# Side-chain swaps in a minibinder against a rubrerythrin domain

A target glutamate, paired with a binder arginine, lay in the middle of a largely helical site lined with nonpolar side chains. The target was a rubrerythrin diiron-binding domain-containing protein from a Nitrososphaerota archaeon. All structures and outcomes here were computed, and none was checked by experiment.

Target sequence: METYLGEEPDTQGALEFLCLGEGGEVTHYEVLTAVAKEVKNKKFGTKVRAILKEEDRHLALCTKLAKDNASSE

Starting 89-residue minibinder: SNKPMTKEQKDAFKVQIKNLAGMDDTLKEFRKIIKKMADDADEKGGSDAYKAAIPELQKIVKSMKTFSEARMAFLEKNFPKQTKKILAQ

The predicted pose of the binder on its target:
Amino acid sequence: METYLGEEPDTQGALEFLCLGEGGEVTHYEVLTAVAKEVKNKKFGTKVRAILKEEDRHLALCTKLAKDNASSE
Amino acid sequence: SNKPMTKEQKDAFKVQIKNLAGMDDTLKEFRKIIKKMADDADEKGGSDAYKAAIPELQKIVKSMKTFSEARMAFLEKNFPKQTKKILAQ
Repeated sequence: METYLGEEPDTQGALEFLCLGEGGEVTHYEVLTAVAKEVKNKKFGTKVRAILKEEDRHLALCTKLAKDNASSE
Repeated sequence: SNKPMTKEQKDAFKVQIKNLAGMDDTLKEFRKIIKKMADDADEKGGSDAYKAAIPELQKIVKSMKTFSEARMAFLEKNFPKQTKKILAQ
């Protein structure tokens, strides 16, 4: 962890790192939707799906920031 | 286009590095909860196992939301113009 993260990142590296974190969360919220179905808890499932929608938007934001920064001069 | 971050931005980003480590710990705990739930369901019946797992899964969701909220706050504070522009689209 420290070797990769101990570097002095530029803006592009920082944005790409944030994409990693958000993508990992999106993936695990998707796993949580499957778990909610398995445990047959409608209230929990509805909450997890609402959060997944928000996290998808956050991943898209992080990704666009990284893409825009990579192409800017 | 790989502009260096300011010292202020670099210091704030170090918090995000710590958040990733915390998220990794949270995901390890999530895996333990799933394994215990599956084992209990096999040994003792699914209804009780699932009921016991819900509070633990809710703790996982809470932790993951905290990391996501901190990440968004970082973007809004340290890249405000770019973040605001994208959110307005």

Each mutant was compared with the parent, the best design up to that point, and only an improvement replaced it. All swaps were in the binder.

## Mutant 1: M64H

Met64, in helix 2, rested against the target's His28 and Tyr29. The M64H form was predicted to grip the target far less tightly. No reliable binding arrangement emerged, but a rigid, polar ring probably suited this aromatic patch less than flexible methionine did.

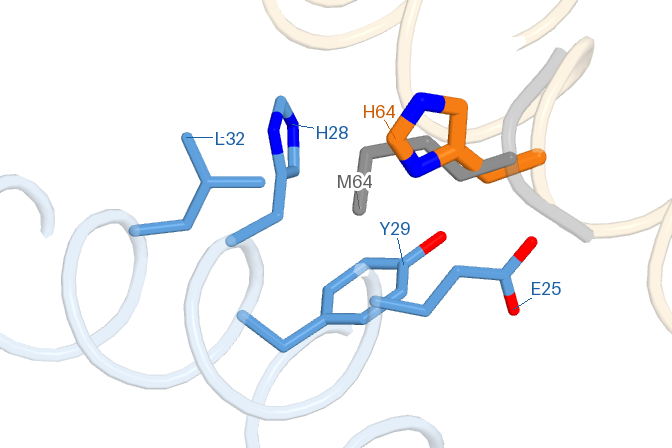
M64H, old side chain gray and new orange, with target Glu25, His28, Tyr29 and Leu32 in blue. Only one of the repeated predictions is pictured each time, with dashes for its possible hydrogen bonds; the text follows the consensus of the predictions, so the two can differ.

## Mutant 2: L20V and F30Y

In helix 1, Leu20 touched target Met1 and Phe17, while Phe30 met His28, Val31 and Leu32. With these swaps, the binder was expected to bind far less avidly. It could not be placed with confidence, and neither swap could be blamed alone.

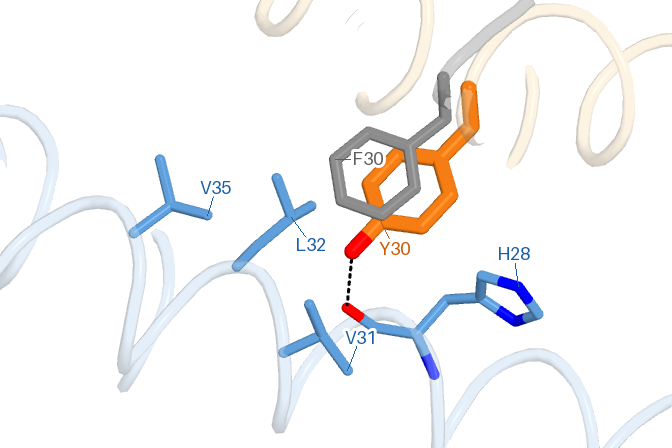
F30Y beside target His28, Val31, Leu32 and Val35.

## Mutant 3: Y50T

Tyr50, in helix 2, lay against target Glu38 and Val39 and hydrogen-bonded to the glutamate. As a variant of the parent, Y50T was a weaker predicted binder. Threonine kept only Val39, its hydroxyl probably sitting too near the backbone to reach Glu38.

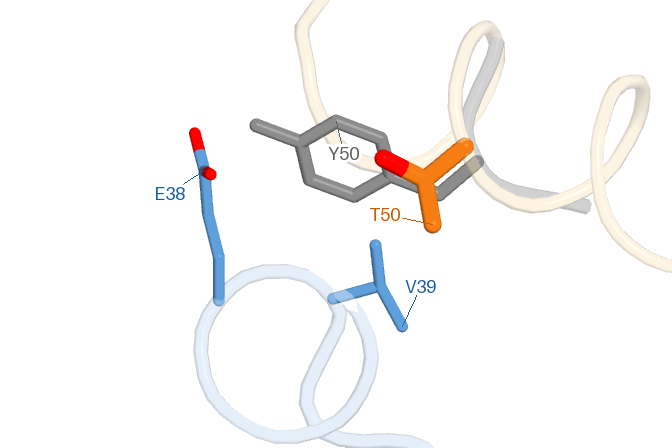
Y50T beside target Glu38 and Val39.

## Mutant 4: I86A

Ile86, in helix 3, contacted target Leu61 and Lys64. With I86A, modelled binding was tighter, and the mutant became the parent. Alanine retained only Lys64; shedding bulk may have let the helix settle more comfortably.

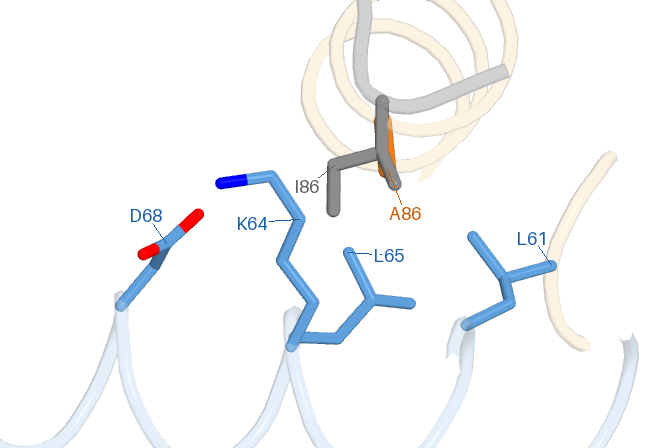
I86A with target Leu61, Lys64, Leu65 and Asp68.

## Mutant 5: Q16H and F67A

Gln16 in helix 1 leaned on target Leu18, and Phe67 in helix 2 grazed Glu25. Once both swaps were introduced, the predicted interaction weakened sharply. The new residues kept those contacts, but others shifted, with binder Met23 losing target Glu25. Phe67 may have braced the binder itself, although its effect was not isolated.

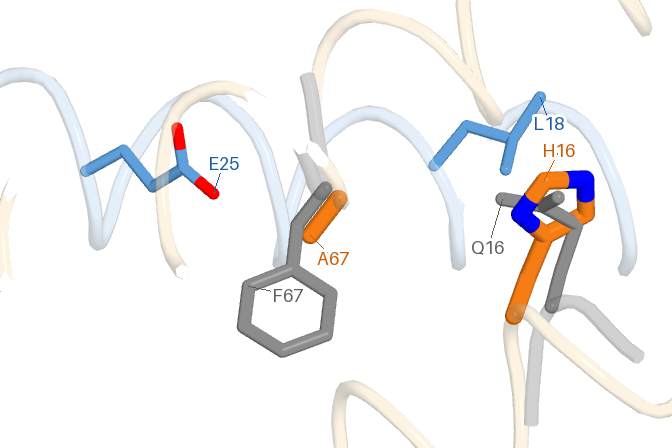
Q16H and F67A with target Leu18 and Glu25.

## Mutant 6: S1Y and N2I

In the N-terminal loop, Ser1 brushed target Asn69, Ser72 and Glu73, while Asn2 hydrogen-bonded to Asp10 and the Gln12 backbone. Together the swaps decreased predicted affinity. Both new residues merely skimmed the target. Isoleucine's side chain cannot hydrogen-bond, which may explain part of the loss.

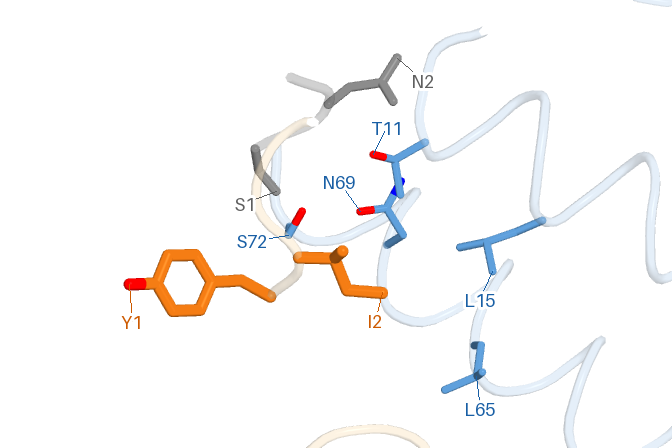
S1Y and N2I near target Thr11, Asn69 and Ser72, with the old binder laid onto the new pose.

## Mutant 7: A86Q

Ala86 sat against target Lys64. The A86Q form was predicted to grip less tightly. Glutamine traded Lys64 for target Leu61, which isoleucine had also touched. Both larger residues fared worse than alanine, suggesting limited room.

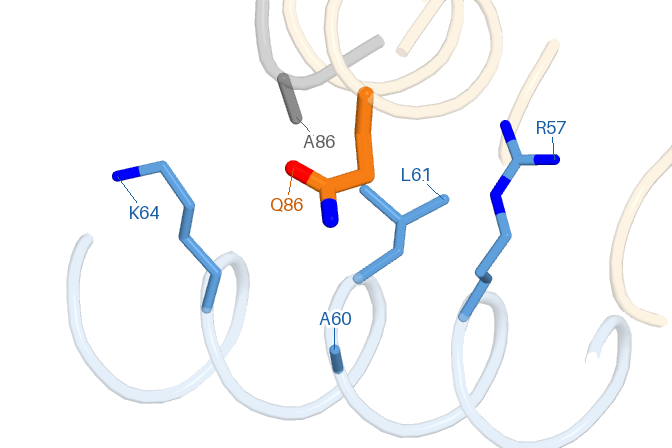
A86Q near target Arg57, Ala60, Leu61 and Lys64, with the old binder superimposed on the new pose.

## Mutant 8: R71Q

Arg71, in helix 2, lay along target Leu18, Gly21 and Glu22 and formed salt bridges with Glu22 and Glu25. With R71Q, the binder was expected to bind much less avidly. Glutamine touched Leu18 and hydrogen-bonded to its backbone, apparently a poor substitute for pairing with the glutamates.

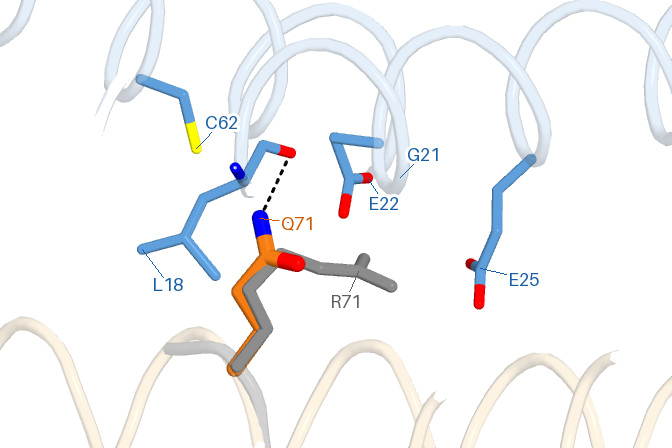
R71Q with target Leu18, Gly21, Glu22, Glu25 and Cys62.

## Mutant 9: R71M

Methionine next replaced Arg71, the partner of target Glu22 and Glu25. This variant was a far weaker predicted binder than the parent. Met71 reached target Leu18, Glu22, His58 and Cys62 but formed no salt bridges, suggesting that length and packing could not replace positive charge.

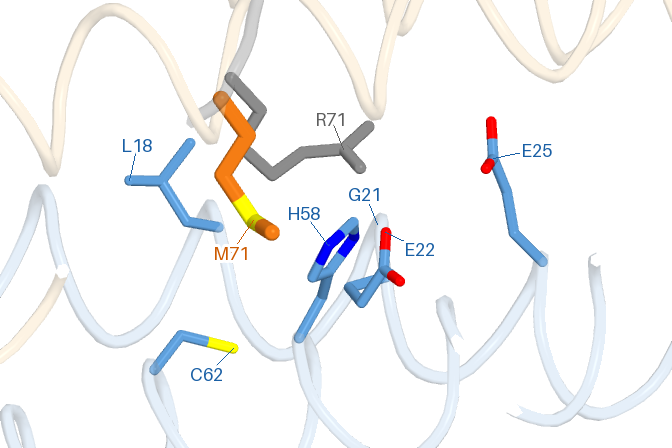
R71M with target Leu18, Glu22, Glu25, His58 and Cys62.

## Mutant 10: F30L and R71H

Phe30 covered target His28, Val31 and Leu32, and Arg71 bridged Glu22 and Glu25. With this pair of swaps, modelled binding was looser. The binder sat differently, with Leu30 on target Phe44 and Lys47 and His71 on Phe17 and Gly21. The result therefore said little about either swap in the original pose.

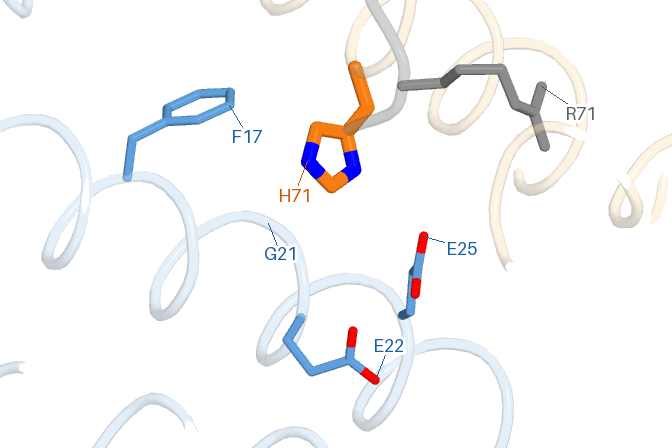
R71H near target Phe17, Gly21, Glu22 and Glu25, with the old binder overlaid on the new pose.

## Mutant 11: S1H and S68Y

Ser1 lightly touched the target's C-terminal end, while Ser68 in helix 2 hydrogen-bonded to target Glu22, Glu55 and His58. Once these swaps were made, the predicted interaction weakened greatly. No dependable pose resulted. Tyrosine may have overfilled the polar pocket around Ser68, though S1H could have contributed.

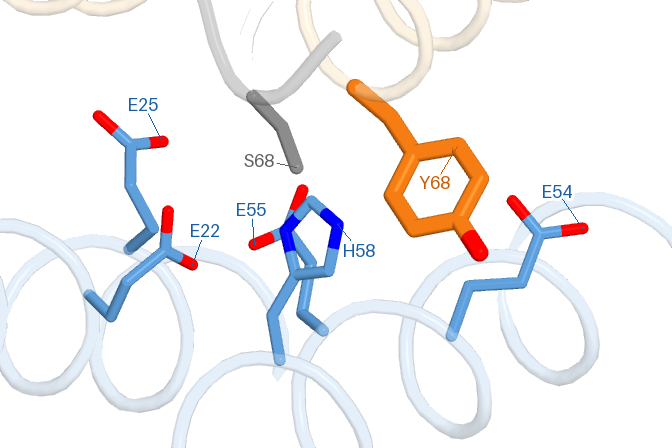
S68Y with target Glu22, Glu25, Glu54, Glu55 and His58.

## Mutant 12: L20R

Leu20 rested on target Phe17. The L20R swap increased predicted affinity and was carried forward. Arginine still lay against Phe17, as its long hydrocarbon stem allows, but no new contact explained the gain.

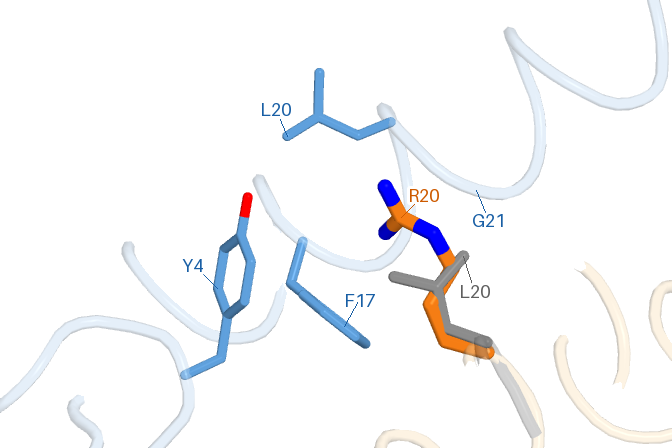
L20R beside the target's Tyr4, Phe17, Leu20 and Gly21.

## Mutant 13: Y50I

Tyr50 touched target Val39 and hydrogen-bonded to Glu38. The Y50I form was predicted to hold the target less tightly. Isoleucine touched both residues without the hydrogen bond, and binder Ile34, Met37 and Ile54 lost contacts, suggesting that this end of the interface had loosened.

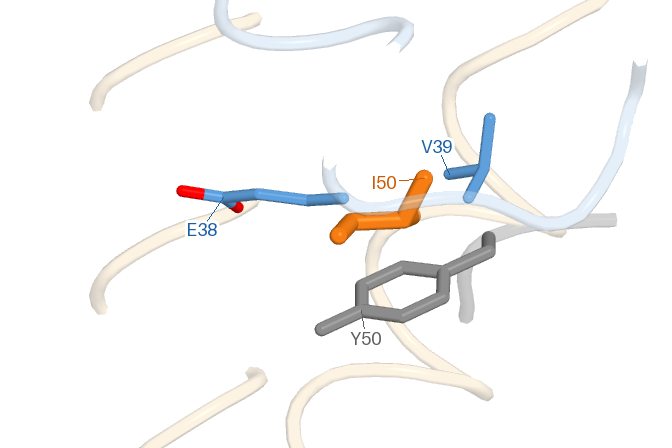
Y50I beside target Glu38 and Val39.

## Mutant 14: L27Y and T83V

Leu27 in helix 1 met target His28, and Thr83 in helix 3 grazed Leu61 and Leu65. With both swaps, the binder was expected to bind more avidly, and it became the parent. Tyr27 kept His28 and hydrogen-bonded to the target's Glu25 backbone, while nonpolar Val83 settled against Leu65. Binder Arg20 also gained a hydrogen bond to the target's Phe17 backbone. Either swap, or both, could have been responsible.

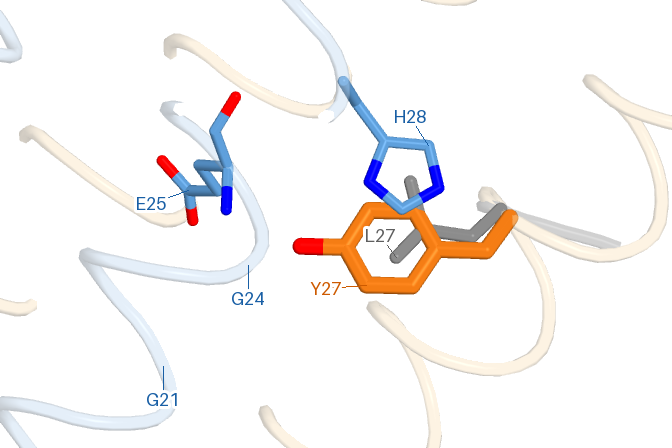
L27Y with target Gly21, Gly24, Glu25 and His28.

## Mutant 15: K28E

Lys28, in helix 1, had no lasting contact with the target. K28E was predicted to be about as effective a binder as the parent and was not kept. Glutamate also stayed clear of the target, probably why the charge reversal mattered little.

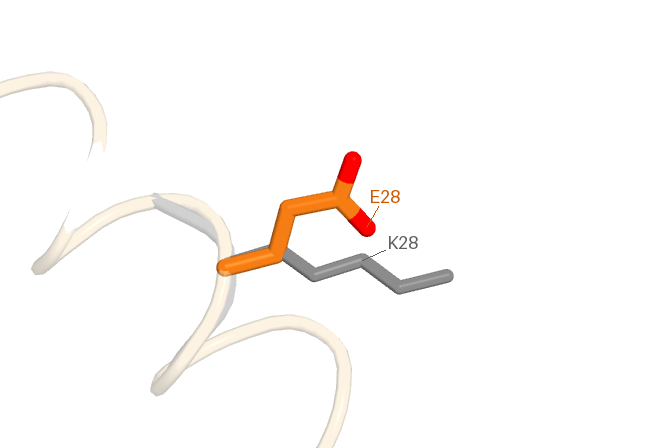
K28E, with no target residue near enough to draw.

## Mutant 16: A49K and Y50I

Ala49, in helix 2, lay off the interface, beside Tyr50 and its target partners Glu38 and Val39. With this pair, modelled binding roughly matched that of the parent, which was retained. Ile50 kept only Val39, and binder Lys65 gained a salt bridge to target Glu54. Y50I alone had been harmful, so Lys49 or the newer parent may have offset its cost.

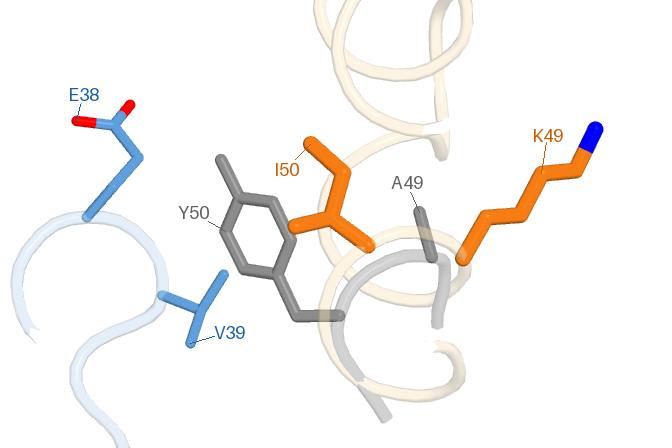
A49K and Y50I near target Glu38 and Val39.

## Mutant 17: R20Y

Arg20 lay against target Phe17 and hydrogen-bonded to its backbone. Once R20Y was introduced, the predicted interaction persisted about unaltered, and arginine stayed. Tyrosine touched target Met1, Phe17 and Gly21, so broader packing perhaps balanced the lost hydrogen bond.

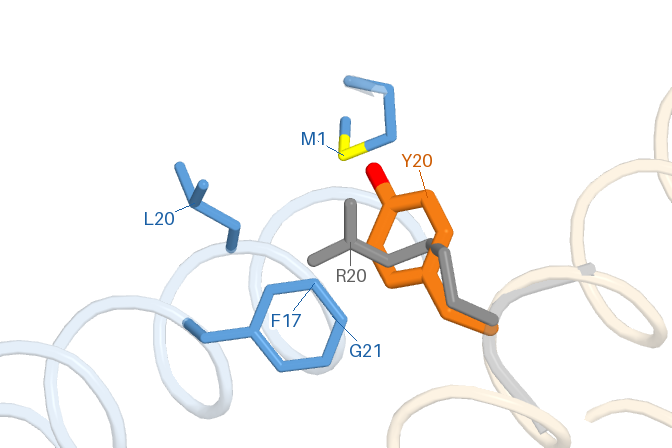
R20Y with the target's Met1, Phe17, Leu20 and Gly21.

## Mutant 18: F79Q

Phe79, in the loop after helix 2, pressed against target Thr11. The F79Q swap decreased predicted affinity. Glutamine scarcely reached Thr11, suggesting that a broad nonpolar ring covered this edge better than a flexible amide.

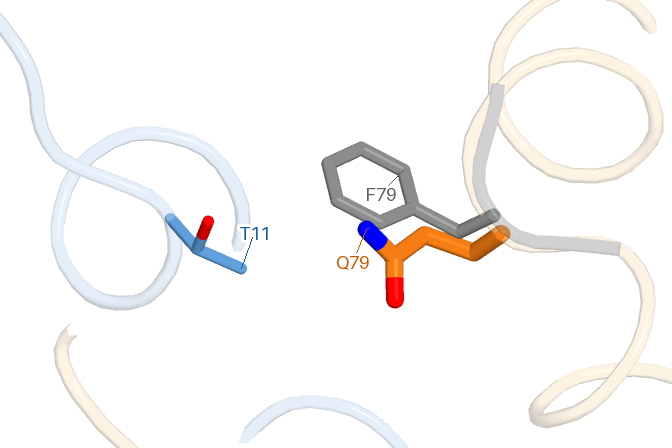
F79Q beside target Thr11.

## The final design

The best design was mutant 14, which carried L20R, L27Y, T83V and I86A. It was predicted to bind far better than the start, with a confidently modelled interface.

Final sequence: SNKPMTKEQKDAFKVQIKNRAGMDDTYKEFRKIIKKMADDADEKGGSDAYKAAIPELQKIVKSMKTFSEARMAFLEKNFPKQVKKALAQ

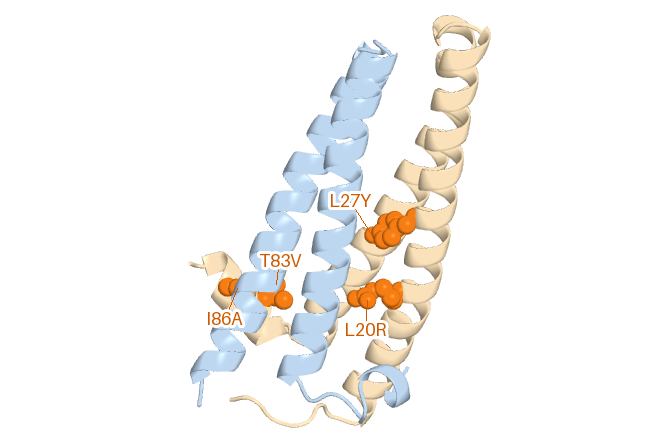
The final complex, target pale blue and binder pale orange, with side chains that differ from the start as orange spheres.

## What this target wants

At the center, the predictions favored arginine at binder position 71, facing target Glu22 and Glu25, and methionine at 64 against His28 and Tyr29. Toward the edges, they favored Phe79 on target Thr11 and Tyr50 reaching Glu38, although one double mutant tolerated losing that tyrosine. Position 86 did best with small alanine, and position 20 with a large, polar-tipped residue, arginine or tyrosine, over target Phe17.

Paired swaps gave less certain support to hydrogen-bonding Asn2, Tyr27 and Ser68 and to nonpolar Phe30 and Val83 in the binder. The predictions argued against neutral residues at 71, histidine at 64, glutamine at 79, shorter side chains at 50, and bulk at 86 and probably at 68.